The target is a DUF6957 domain-containing protein from Shewanella; the sequence used here may represent one domain of it. Its binding site combines a helical stretch near the N-terminus with a neighbouring surface of strands and loops.

Target sequence: MTEKLAQQAEITAELFSLEGIPTAYGCRMDDIEQMKLHCKSIQPFKAWCVVSEWIIWIIDVPQGTPGTHPIKELVLANHIIEDGQGRFPSGGWVRTTMVIHTHHNCIFETNNTFYILVGSGNSKRLSLNEFGQKIKLFSQIY

The binder is a nanobody (VHH), with three binding loops, CDR1 to CDR3, set on a framework.

Starting design: QVQLVESGGGLVQPGRSLRLSCAASGYDISKFSMAWYRQAPGKQRELVASISIRGSTYYADSVKGRFTISRDNGKNTVYLQMNSLKPEDTAVYYCNVMQLDYWGQGTQVTVSS

Here is the predicted structure of the unmutated complex.
Amino acid sequence: MTEKLAQQAEITAELFSLEGIPTAYGCRMDDIEQMKLHCKSIQPFKAWCVVSEWIIWIIDVPQGTPGTHPIKELVLANHIIEDGQGRFPSGGWVRTTMVIHTHHNCIFETNNTFYILVGSGNSKRLSLNEFGQKIKLFSQIY
Amino acid sequence: QVQLVESGGGLVQPGRSLRLSCAASGYDISKFSMAWYRQAPGKQRELVASISIRGSTYYADSVKGRFTISRDNGKNTVYLQMNSLKPEDTAVYYCNVMQLDYWGQGTQVTVSS
């Protein structure tokens, strides 16, 4: 039991790791309200979520894969500052669905949500196989 | 018996302070967000405070300015300093490892004159 919990904790710690290559993305705390206004100007009814302590996963899809884009991205954030629709409590974490657009160097838009990335953060490139393994681990948490 | 071990609860008068501790053993909590929840009789469990991997904090409005969450990764321990205690703070307080959804057994805090 103790060894199983310790092993599970180690796997989960790696899953939530923010290690990677620094990016130029992100906004300052003082910019958050302006970025919320930008989100509303793009799609006035789409949800927004303000996050910090984030990493961008960049998934390399092999060239020639039918029906896919060559690069896909998503965001993992270990700290939710504020969710505009109250779907997620402040202080929690989030893994997004695929990013479809970025705006203003800090707004990462998915189909359902604008994620406002605060502060600095990293990116990490994953093969399609590595990504599949990580998503499988998340499904075991939820 | 490797778990989260909460301590520091008790009976205190209004206006006094308590410091809760949550010590983990068998795994490294420095890689996780840590939280304190509380549950009063007949009420839903509520998030009181959290501290992220990199030290960002969150506090419920009802405790902001009175409670302070902190962590000592060298001791594998998270703390909740509770100042200016009120009868409304009476509850069982639980330590939680957020990404693991792992819970301590809780410690009772009773604030009564």
């Amino acid at each position: 039991m103790t060894e199983k919990l310790a092993q599970q904790a180690e796997i989960t710690a790696e899953l939530f790791s923010l290690e990677g290559i620094p990016t130029a993305y992100g906004c300052r705390m003082d910019d958050i309200e302006q970025m919320k206004l930008h989100c509303k100007s793009i799609q006035p009814f789409k949800a927004w979520c303000v996050v910090s302590e984030w990493i961008i996963w960049i998934i390399d899809v092999p060239q020639g894969t039918p029906g896919t884009h060559p690069i896909k991205e998503l965001v993992l954030a270990n700290h939710i500052i504020e969710d505009g629709q109250g779907r997620f409590p402040s202080g929690g974490w989030v893994r997004t669905t695929m990013v479809i657009h970025t705006h203003h160097n800090c707004i990462f838009e998915t189909n359902n949500t604008f994620y406002i990335l605060v502060g600095s953060g990293n990116s990490k490139r994953l093969s399609l196989n590595e990504f599949g393994q990580k998503i499988k681990l998340f499904s075991q948490i939820y | 018996q490797v778990q989260l071990v909460e301590s520091g609860g008790g009976l205190v008068q209004p206006g006094r302070s308590l410091r809760l501790s949550c010590a983990a053993s068998g795994y490294d909590i420095s890689k996780f967000s840590m939280a304190w929840y509380r549950q009063a009789p007949g009420k839903q469990r509520e998030l009181v405070a959290s501290i992220s991997i990199r030290g960002s904090t969150y506090y419920a409005d009802s405790v902001k300015g009175r409670f302070t969450i902190s962590r000592d990764n060298g001791k594998n321990t998270v703390y909740l300093q509770m100042n200016s205690l009120k009868p409304e703070d009476t509850a069982v307080y639980y330590c939680n490892v957020m990404q693991l959804d792992y819970w301590g057994q809780g410690t009772q805090v009773t604030v009564s004159s």

All structures here are predicted, and every outcome comes from a computed assessment of their interfaces, with nothing measured. Residues are numbered sequentially along each chain, rather than by an antibody scheme. Replacements are always in the binder, and each round starts from, and is compared with, the best design so far.

## Round 1: Positions 26 and 58

How does Gly26Ile/Tyr58Ala compare with the starting design?

Prediction: It ranks lower and is set aside. In CDR1, Ile26 reaches target Thr2 and Leu5, where glycine only grazed Ala6. In CDR2, Ala58 keeps tyrosine's contact with target Ser90 but loses Gly91. Removing the ring may cost more than isoleucine adds, though either replacement could be responsible.

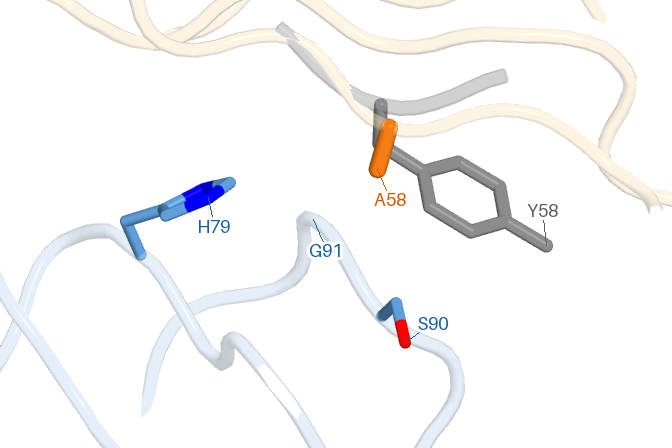
Tyr58Ala, with the old side chain gray, the new one orange, and target His79, Ser90 and Gly91 blue. Dashes in these pictures mark polar contacts in a single prediction; only those that persist from model to model count as bonds in the text.

## Round 2: Positions 54 and 58

What does Arg54Tyr/Tyr58Glu do in CDR2?

Prediction: The variant ranks far lower, with no reliable placement on the target. Arg54 had lain against target Glu53, and Tyr58 against target Ser90 and Gly91. Removing a positive charge and adding a negative one plausibly disfavors a loop facing a glutamate.

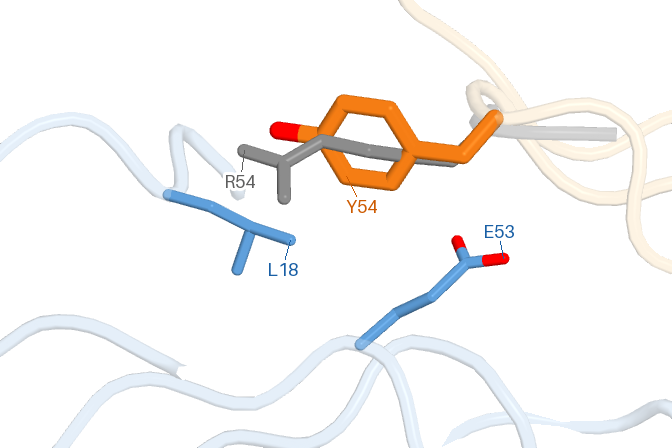
Arg54Tyr, laid onto the earlier pose, beside target Leu18 and Glu53.

## Round 3: Positions 54 and 99

How does the more hydrophobic pair Arg54Leu/Gln99Phe fare?

Prediction: It ranks far lower, and no dependable complex emerges. Leucine removes the positive charge near target Glu53. In CDR3, Gln99 had rested against target Phe16 and Trp93, where a rigid ring may fit less easily than a flexible amide. The two effects cannot be separated.

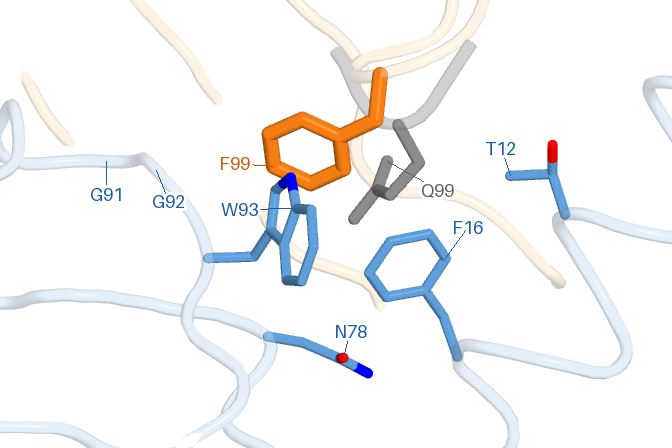
Gln99Phe among target residues including Thr12, Phe16 and Trp93.

## Round 4: Positions 31 and 50

What follows from Lys31Glu/Ser50Gly?

Prediction: This pair ranks far lower, leaving the binder's position uncertain. Lys31 in CDR1 had contacted target Ala13, while Ser50 in CDR2 lightly touched target Gly91. Reversing the first residue's charge or removing the second's hydroxyl could each unsettle the interface.

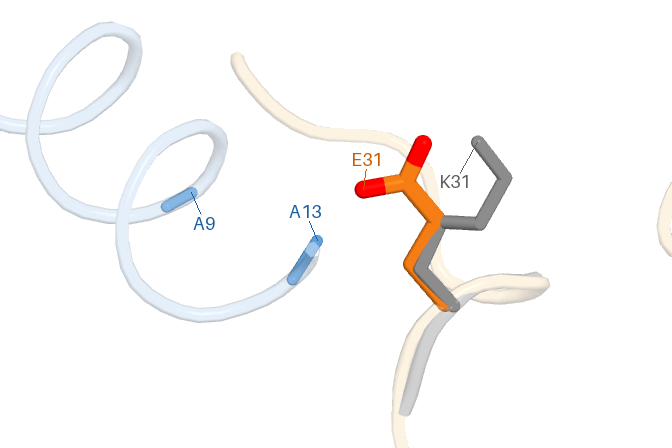
Lys31Glu, overlaid on the earlier pose, near target Ala9 and Ala13.

## Round 5: Position 26

Does adding one methyl group through Gly26Ala matter?

Prediction: The variant ranks higher and becomes the best design so far. Glycine had grazed target Ala6; alanine grazes both Thr2 and Ala6, while binder Val2 loses its contact with target Thr2. These contacts do not explain the gain. Alanine may instead steady CDR1 by restricting its backbone.

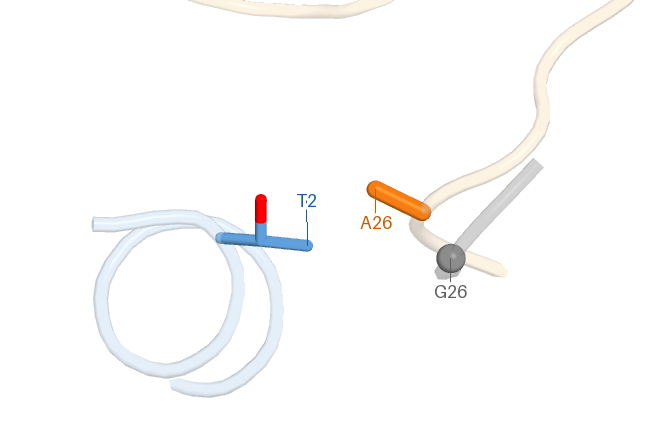
Gly26Ala beside target Thr2.

## Round 6: Positions 98, 100 and 101

With Ala26 carried forward, what comes of Met98Trp/Leu100Phe/Asp101Phe in CDR3?

Prediction: The result ranks far lower and cannot be placed with confidence. Met98 had contacted target Gly91, Leu100 had sat against target Ala9 and Thr12, and Asp101 had brushed target Tyr142. Three new aromatic side chains may be too bulky for this surface.

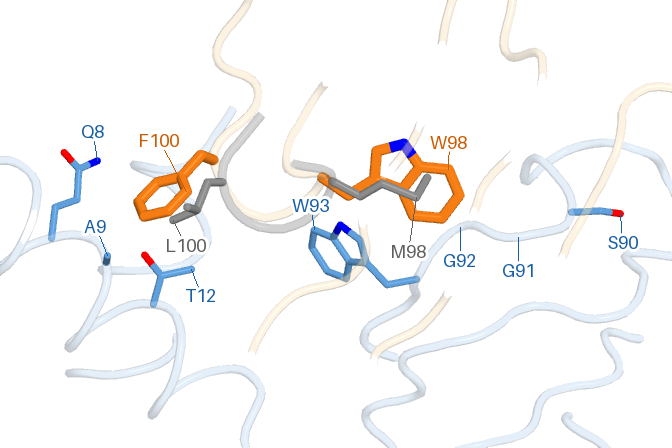
Met98Trp/Leu100Phe with target residues including Ala9, Thr12 and Gly91.

## Round 7: Positions 53 and 58

Where does Ile53Thr/Tyr58Ile leave the design?

Prediction: It ranks far lower, without a trustworthy binding geometry. Ile53 had made only slight contact with target Glu53 and Asn78, while Tyr58 covered target Ser90 and Gly91. Both CDR2 side chains shrink, and one turns polar, but this round cannot show which change matters.

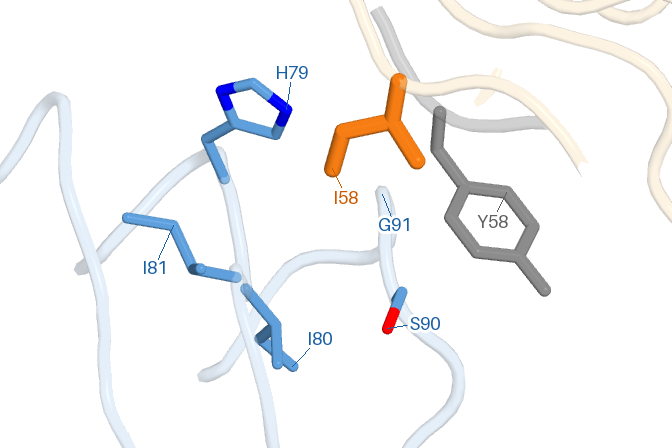
Tyr58Ile with target residues including His79, Ile81 and Ser90.

## Round 8: Position 52

What is the effect of Ser52Tyr alone?

Prediction: Tyrosine ranks lower. Serine in this CDR2 position had hydrogen-bonded to target Glu53 and touched His79. The ring contacts both, adds target Asn78 and Gly91, and hydrogen-bonds to the Gly91 backbone. However, binder Ser56 loses target His79, and binder Met98 loses target Gly91. The larger residue appears to gain its contacts at its neighbours' expense.

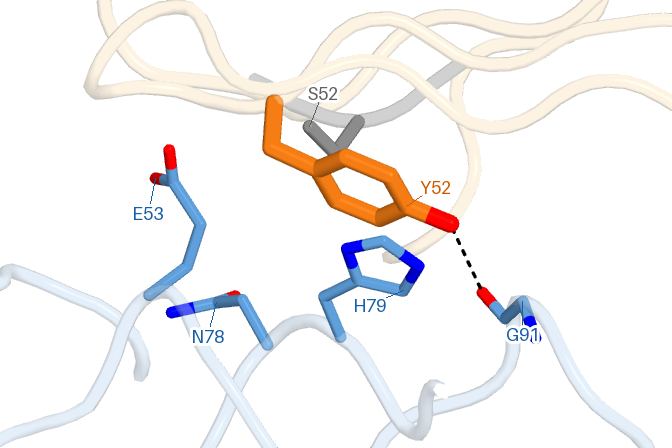
Ser52Tyr among target Glu53, Asn78, His79 and Gly91.

## Round 9: Position 102

How does the design respond to Tyr102Met at the end of CDR3?

Prediction: With methionine, it ranks lower. Tyrosine had skimmed Leu5, Gln8 and Ala9 on the target helix, whereas methionine makes no lasting contact. A broad ring seems better suited to this surface than a flexible chain.

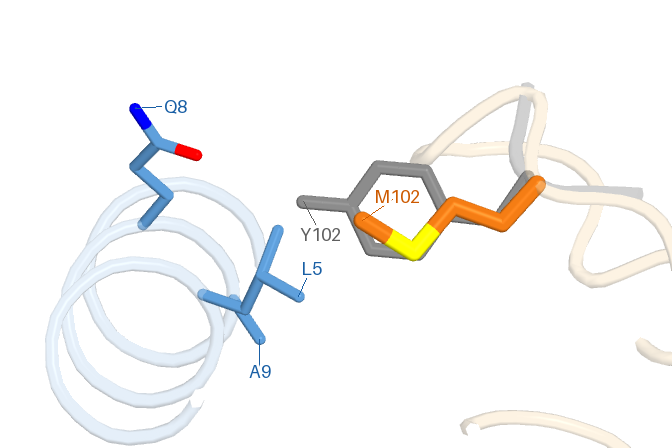
Tyr102Met near target Leu5, Gln8 and Ala9.

## Round 10: Positions 26 and 33

What happens with Ala26Gly/Ser33Asp in CDR1?

Prediction: The pair ranks far lower, and its orientation on the target is unresolved. Glycine undoes the helpful replacement near target Thr2 and Ala6. Since the starting design tolerates Gly26, suspicion also falls on Asp33, which puts a charge where serine had just reached target Asn78.

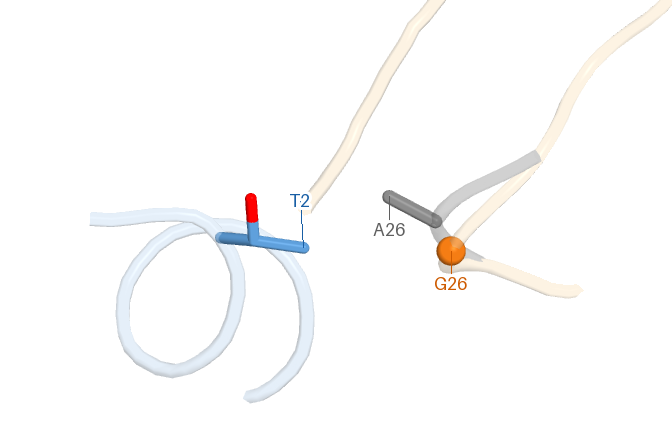
Ala26Gly, superimposed on the earlier pose, beside target Thr2.

## Round 11: Positions 52, 58 and 102

How does Ser52Gly/Tyr58Ile/Tyr102Phe compare?

Prediction: It ranks higher, and all three replacements are carried forward. Gly52 gives up serine's hydrogen bond to target Glu53. Ile58 meets target His79 and Ile81 instead of Ser90 and Gly91, and Phe102 settles against target Leu5, which tyrosine only skimmed.

Elsewhere, binder Ser33 gains a hydrogen bond to the backbone of target Asn78, binder Ser50 gains one to target His79, and framework Leu47 reaches target Ser90. Smaller side chains may let CDR2 sit closer, though no single replacement can take the credit. Tyr58Ile also appears in round 7, so the accompanying changes evidently matter.

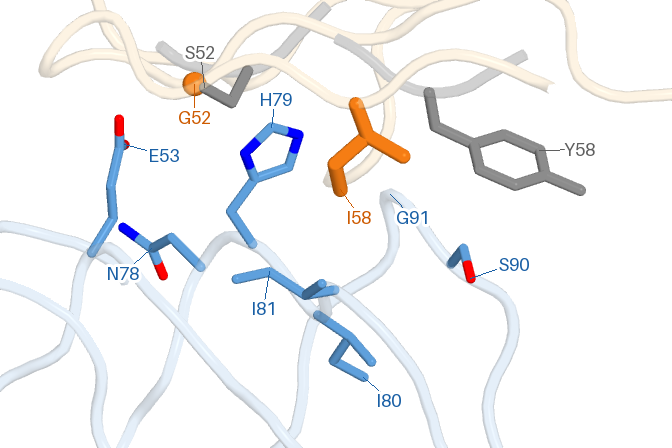
Ser52Gly/Tyr58Ile with target residues including Glu53, His79 and Ile81.

## Round 12: Positions 28 and 53

What does Asp28Thr/Ile53Met bring?

Prediction: Ranking higher, this variant becomes the best design so far. Met53 keeps the backbone hydrogen bond to target Glu53 and adds packing against target Leu18 and Asn78, plausibly through its longer, flexible side chain. Position 28 in CDR1 has no persistent target contact before or after. The contacts point toward methionine, but removing the aspartate's charge could also contribute.

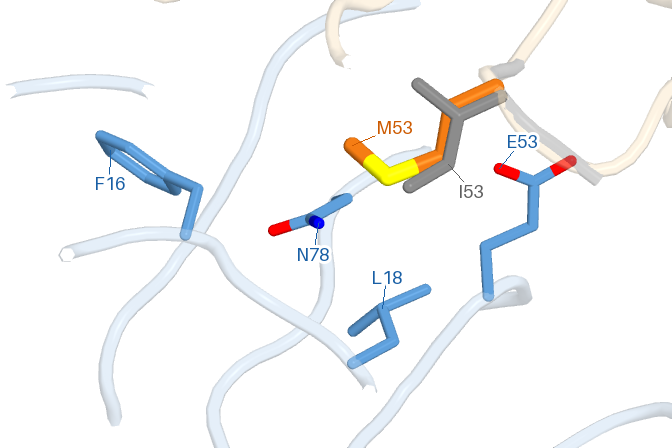
Ile53Met with target Phe16, Leu18, Glu53 and Asn78.

## Round 13: Positions 52, 56 and 102

Where does Gly52Asp/Ser56Gly/Phe102Tyr stand?

Prediction: It ranks far lower, with no credible docked arrangement. In CDR2, Ser56 had hydrogen-bonded to target Ser52, Glu53 and His79, and glycine has no hydroxyl to do so. Asp52 also brings a negative charge near target Glu53. Either seems a likelier cause than restoring the previously tolerated tyrosine beside target Leu5 and Gln8.

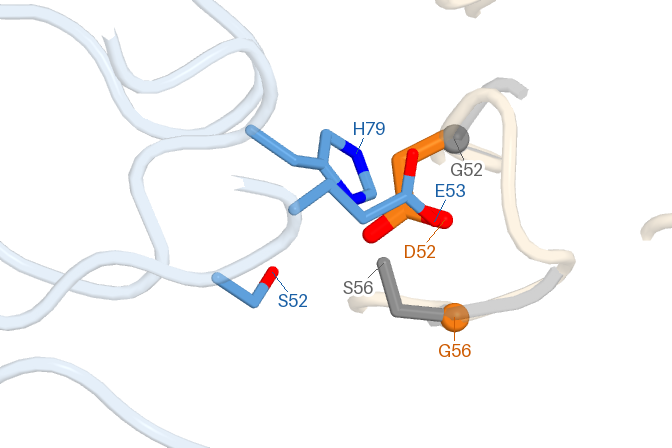
Gly52Asp/Ser56Gly, laid onto the earlier pose, with target Ser52, Glu53 and His79.

## Round 14: Position 50

What does Ser50Asp do on its own?

Prediction: Aspartate ranks far lower. It retains serine's hydrogen bond and packing with target His79 and even adds target Gly91, so the contacts alone do not explain the drop. One possibility is that partly burying a carboxylate, which is strongly hydrated, costs more than these interactions repay.

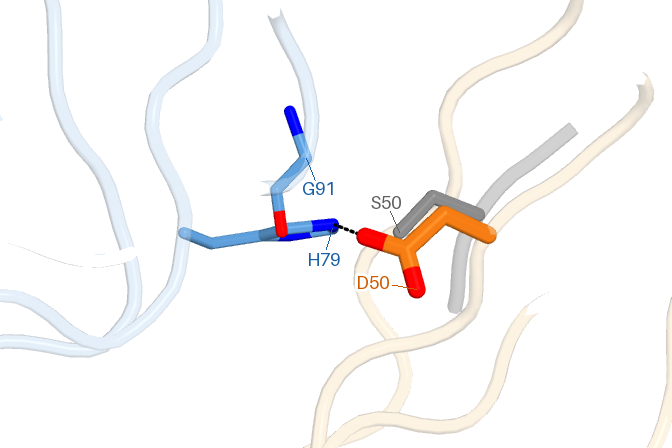
Ser50Asp beside target His79 and Gly91.

## Round 15: Positions 50, 99 and 102

How does Ser50Glu/Gln99Glu/Phe102Met fare?

Prediction: Together they rank far lower, and the modelled complex is unreliable. Charges replace neutral groups at position 50, beside target His79, and at position 99, against target Phe16 and Trp93. The ring that met target Leu5 and Gln8 is also gone. Burying acids and losing that ring could both hurt, in line with rounds 14 and 9.

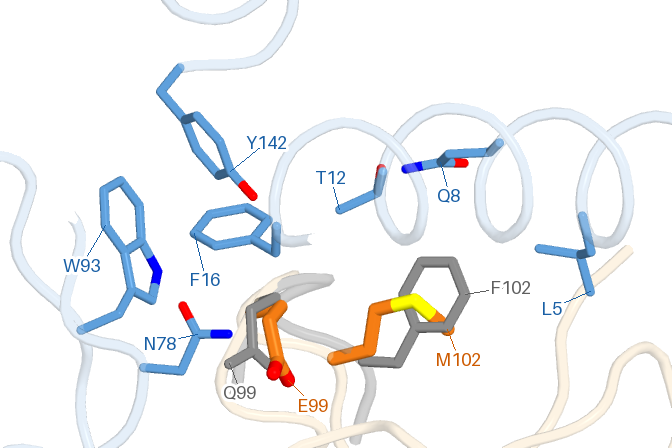
Gln99Glu/Phe102Met, overlaid on the earlier pose, with target residues including Leu5, Phe16 and Trp93.

## Round 16: Positions 26, 32 and 55

What results from Ala26Gly/Phe32Met/Gly55Ser?

Prediction: The design ranks far lower. Gly26 loses alanine's light touch on the helix. In CDR1, Met32 keeps target Ala9 and Thr12 but no longer reaches Ala13, while Ser55 in CDR2 preserves the backbone hydrogen bond to target Glu53. Losing the ring may compound the loss of Ala26, although a cost from Ser55 cannot be excluded.

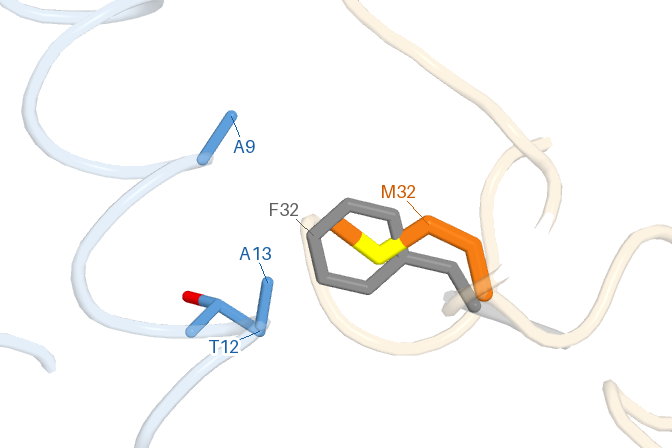
Phe32Met with target Ala9, Thr12 and Ala13.

## Round 17: Positions 50 and 54

What is the outcome of Ser50Glu/Arg54Val?

Prediction: This combination ranks far lower. Glu50 keeps the hydrogen bond to target His79, touches Gly91 and bonds to the Gly92 backbone. Val54 still contacts target Glu53 but loses arginine's packing and hydrogen bond with target Leu18. That loss, an acid at position 50, or both may outweigh the new contacts.

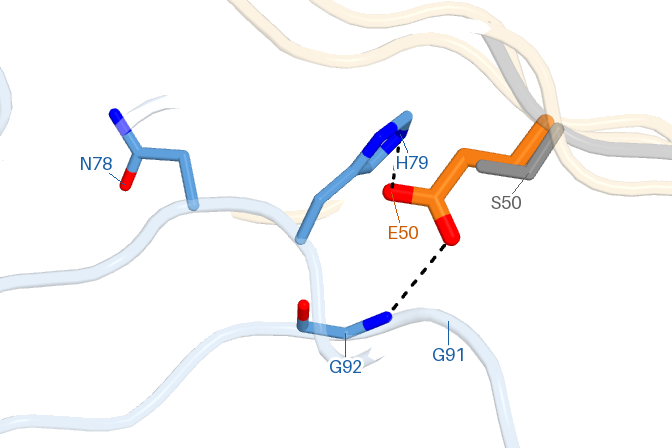
Ser50Glu among target Asn78, His79, Gly91 and Gly92.

## Round 18: Positions 26 and 51

How does Ala26Asp/Ile51Tyr compare?

Prediction: It ranks about the same and is not adopted. Asp26, like alanine, only grazes the target helix, and position 51 in CDR2 just brushes target His79 with either side chain. Binder Leu100 and Phe102 lose contact with target Gln8, with little apparent net effect.

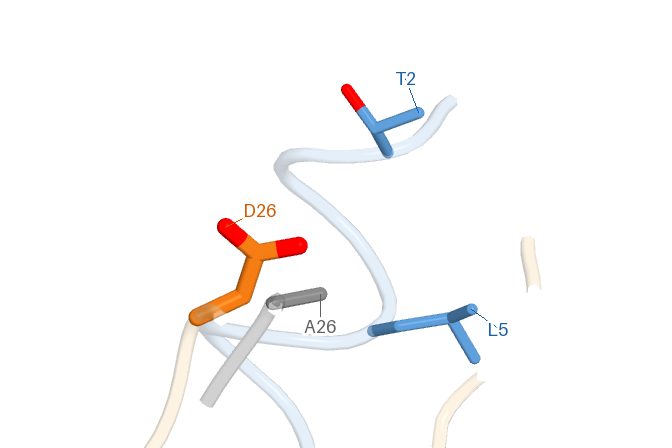
Ala26Asp near target Thr2 and Leu5.

## The resulting design

The best design overall comes from round 12. It carries Gly26Ala/Asp28Thr/Ser52Gly/Ile53Met/Tyr58Ile/Tyr102Phe, ranks far higher than the start and has a confidently predicted interface.

Final sequence: QVQLVESGGGLVQPGRSLRLSCAASAYTISKFSMAWYRQAPGKQRELVASIGMRGSTIYADSVKGRFTISRDNGKNTVYLQMNSLKPEDTAVYYCNVMQLDFWGQGTQVTVSS

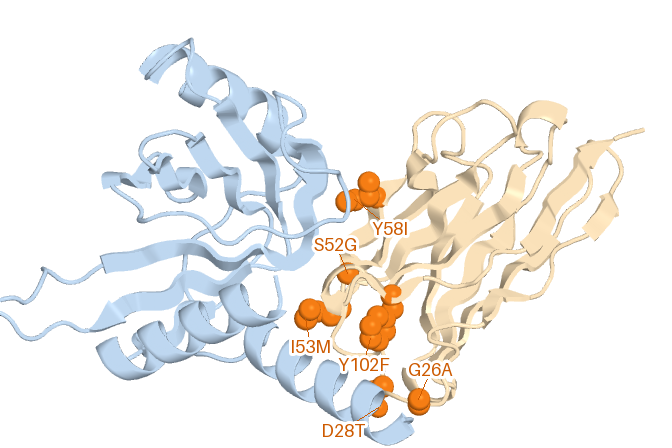
The final complex, with the target pale blue, the binder pale orange and side chains that differ from the start as orange spheres.

## What this target wants

Along the target helix, from Leu5 to Ala13, the predictions favor a largely hydrophobic cover from binder Tyr27, Phe32, Leu100 and an aromatic ring at 102. At its edge, alanine is preferred to glycine at binder position 26. Neutral Gln99 lies against target Phe16 and Trp93, with Met98 against target Gly91.

Around target Glu53 and His79, the favored binder has small, uncharged residues: hydrogen-bonding serines at 33, 50 and 56, and glycine at 52. Longer side chains flank them, with Met53 and Arg54 reaching target Leu18, and Ile58 meeting target His79 and Ile81. Several of these preferences rest on combined replacements and remain tentative.

Single replacements argue most directly against aspartate at binder position 50, tyrosine at 52 and methionine at 102. Combined ones also caution against new acids facing the target, several added rings in CDR3, and losing Arg54 or Ser56. For predicted binding, suitable size and charge appear to matter more than simply adding contacts.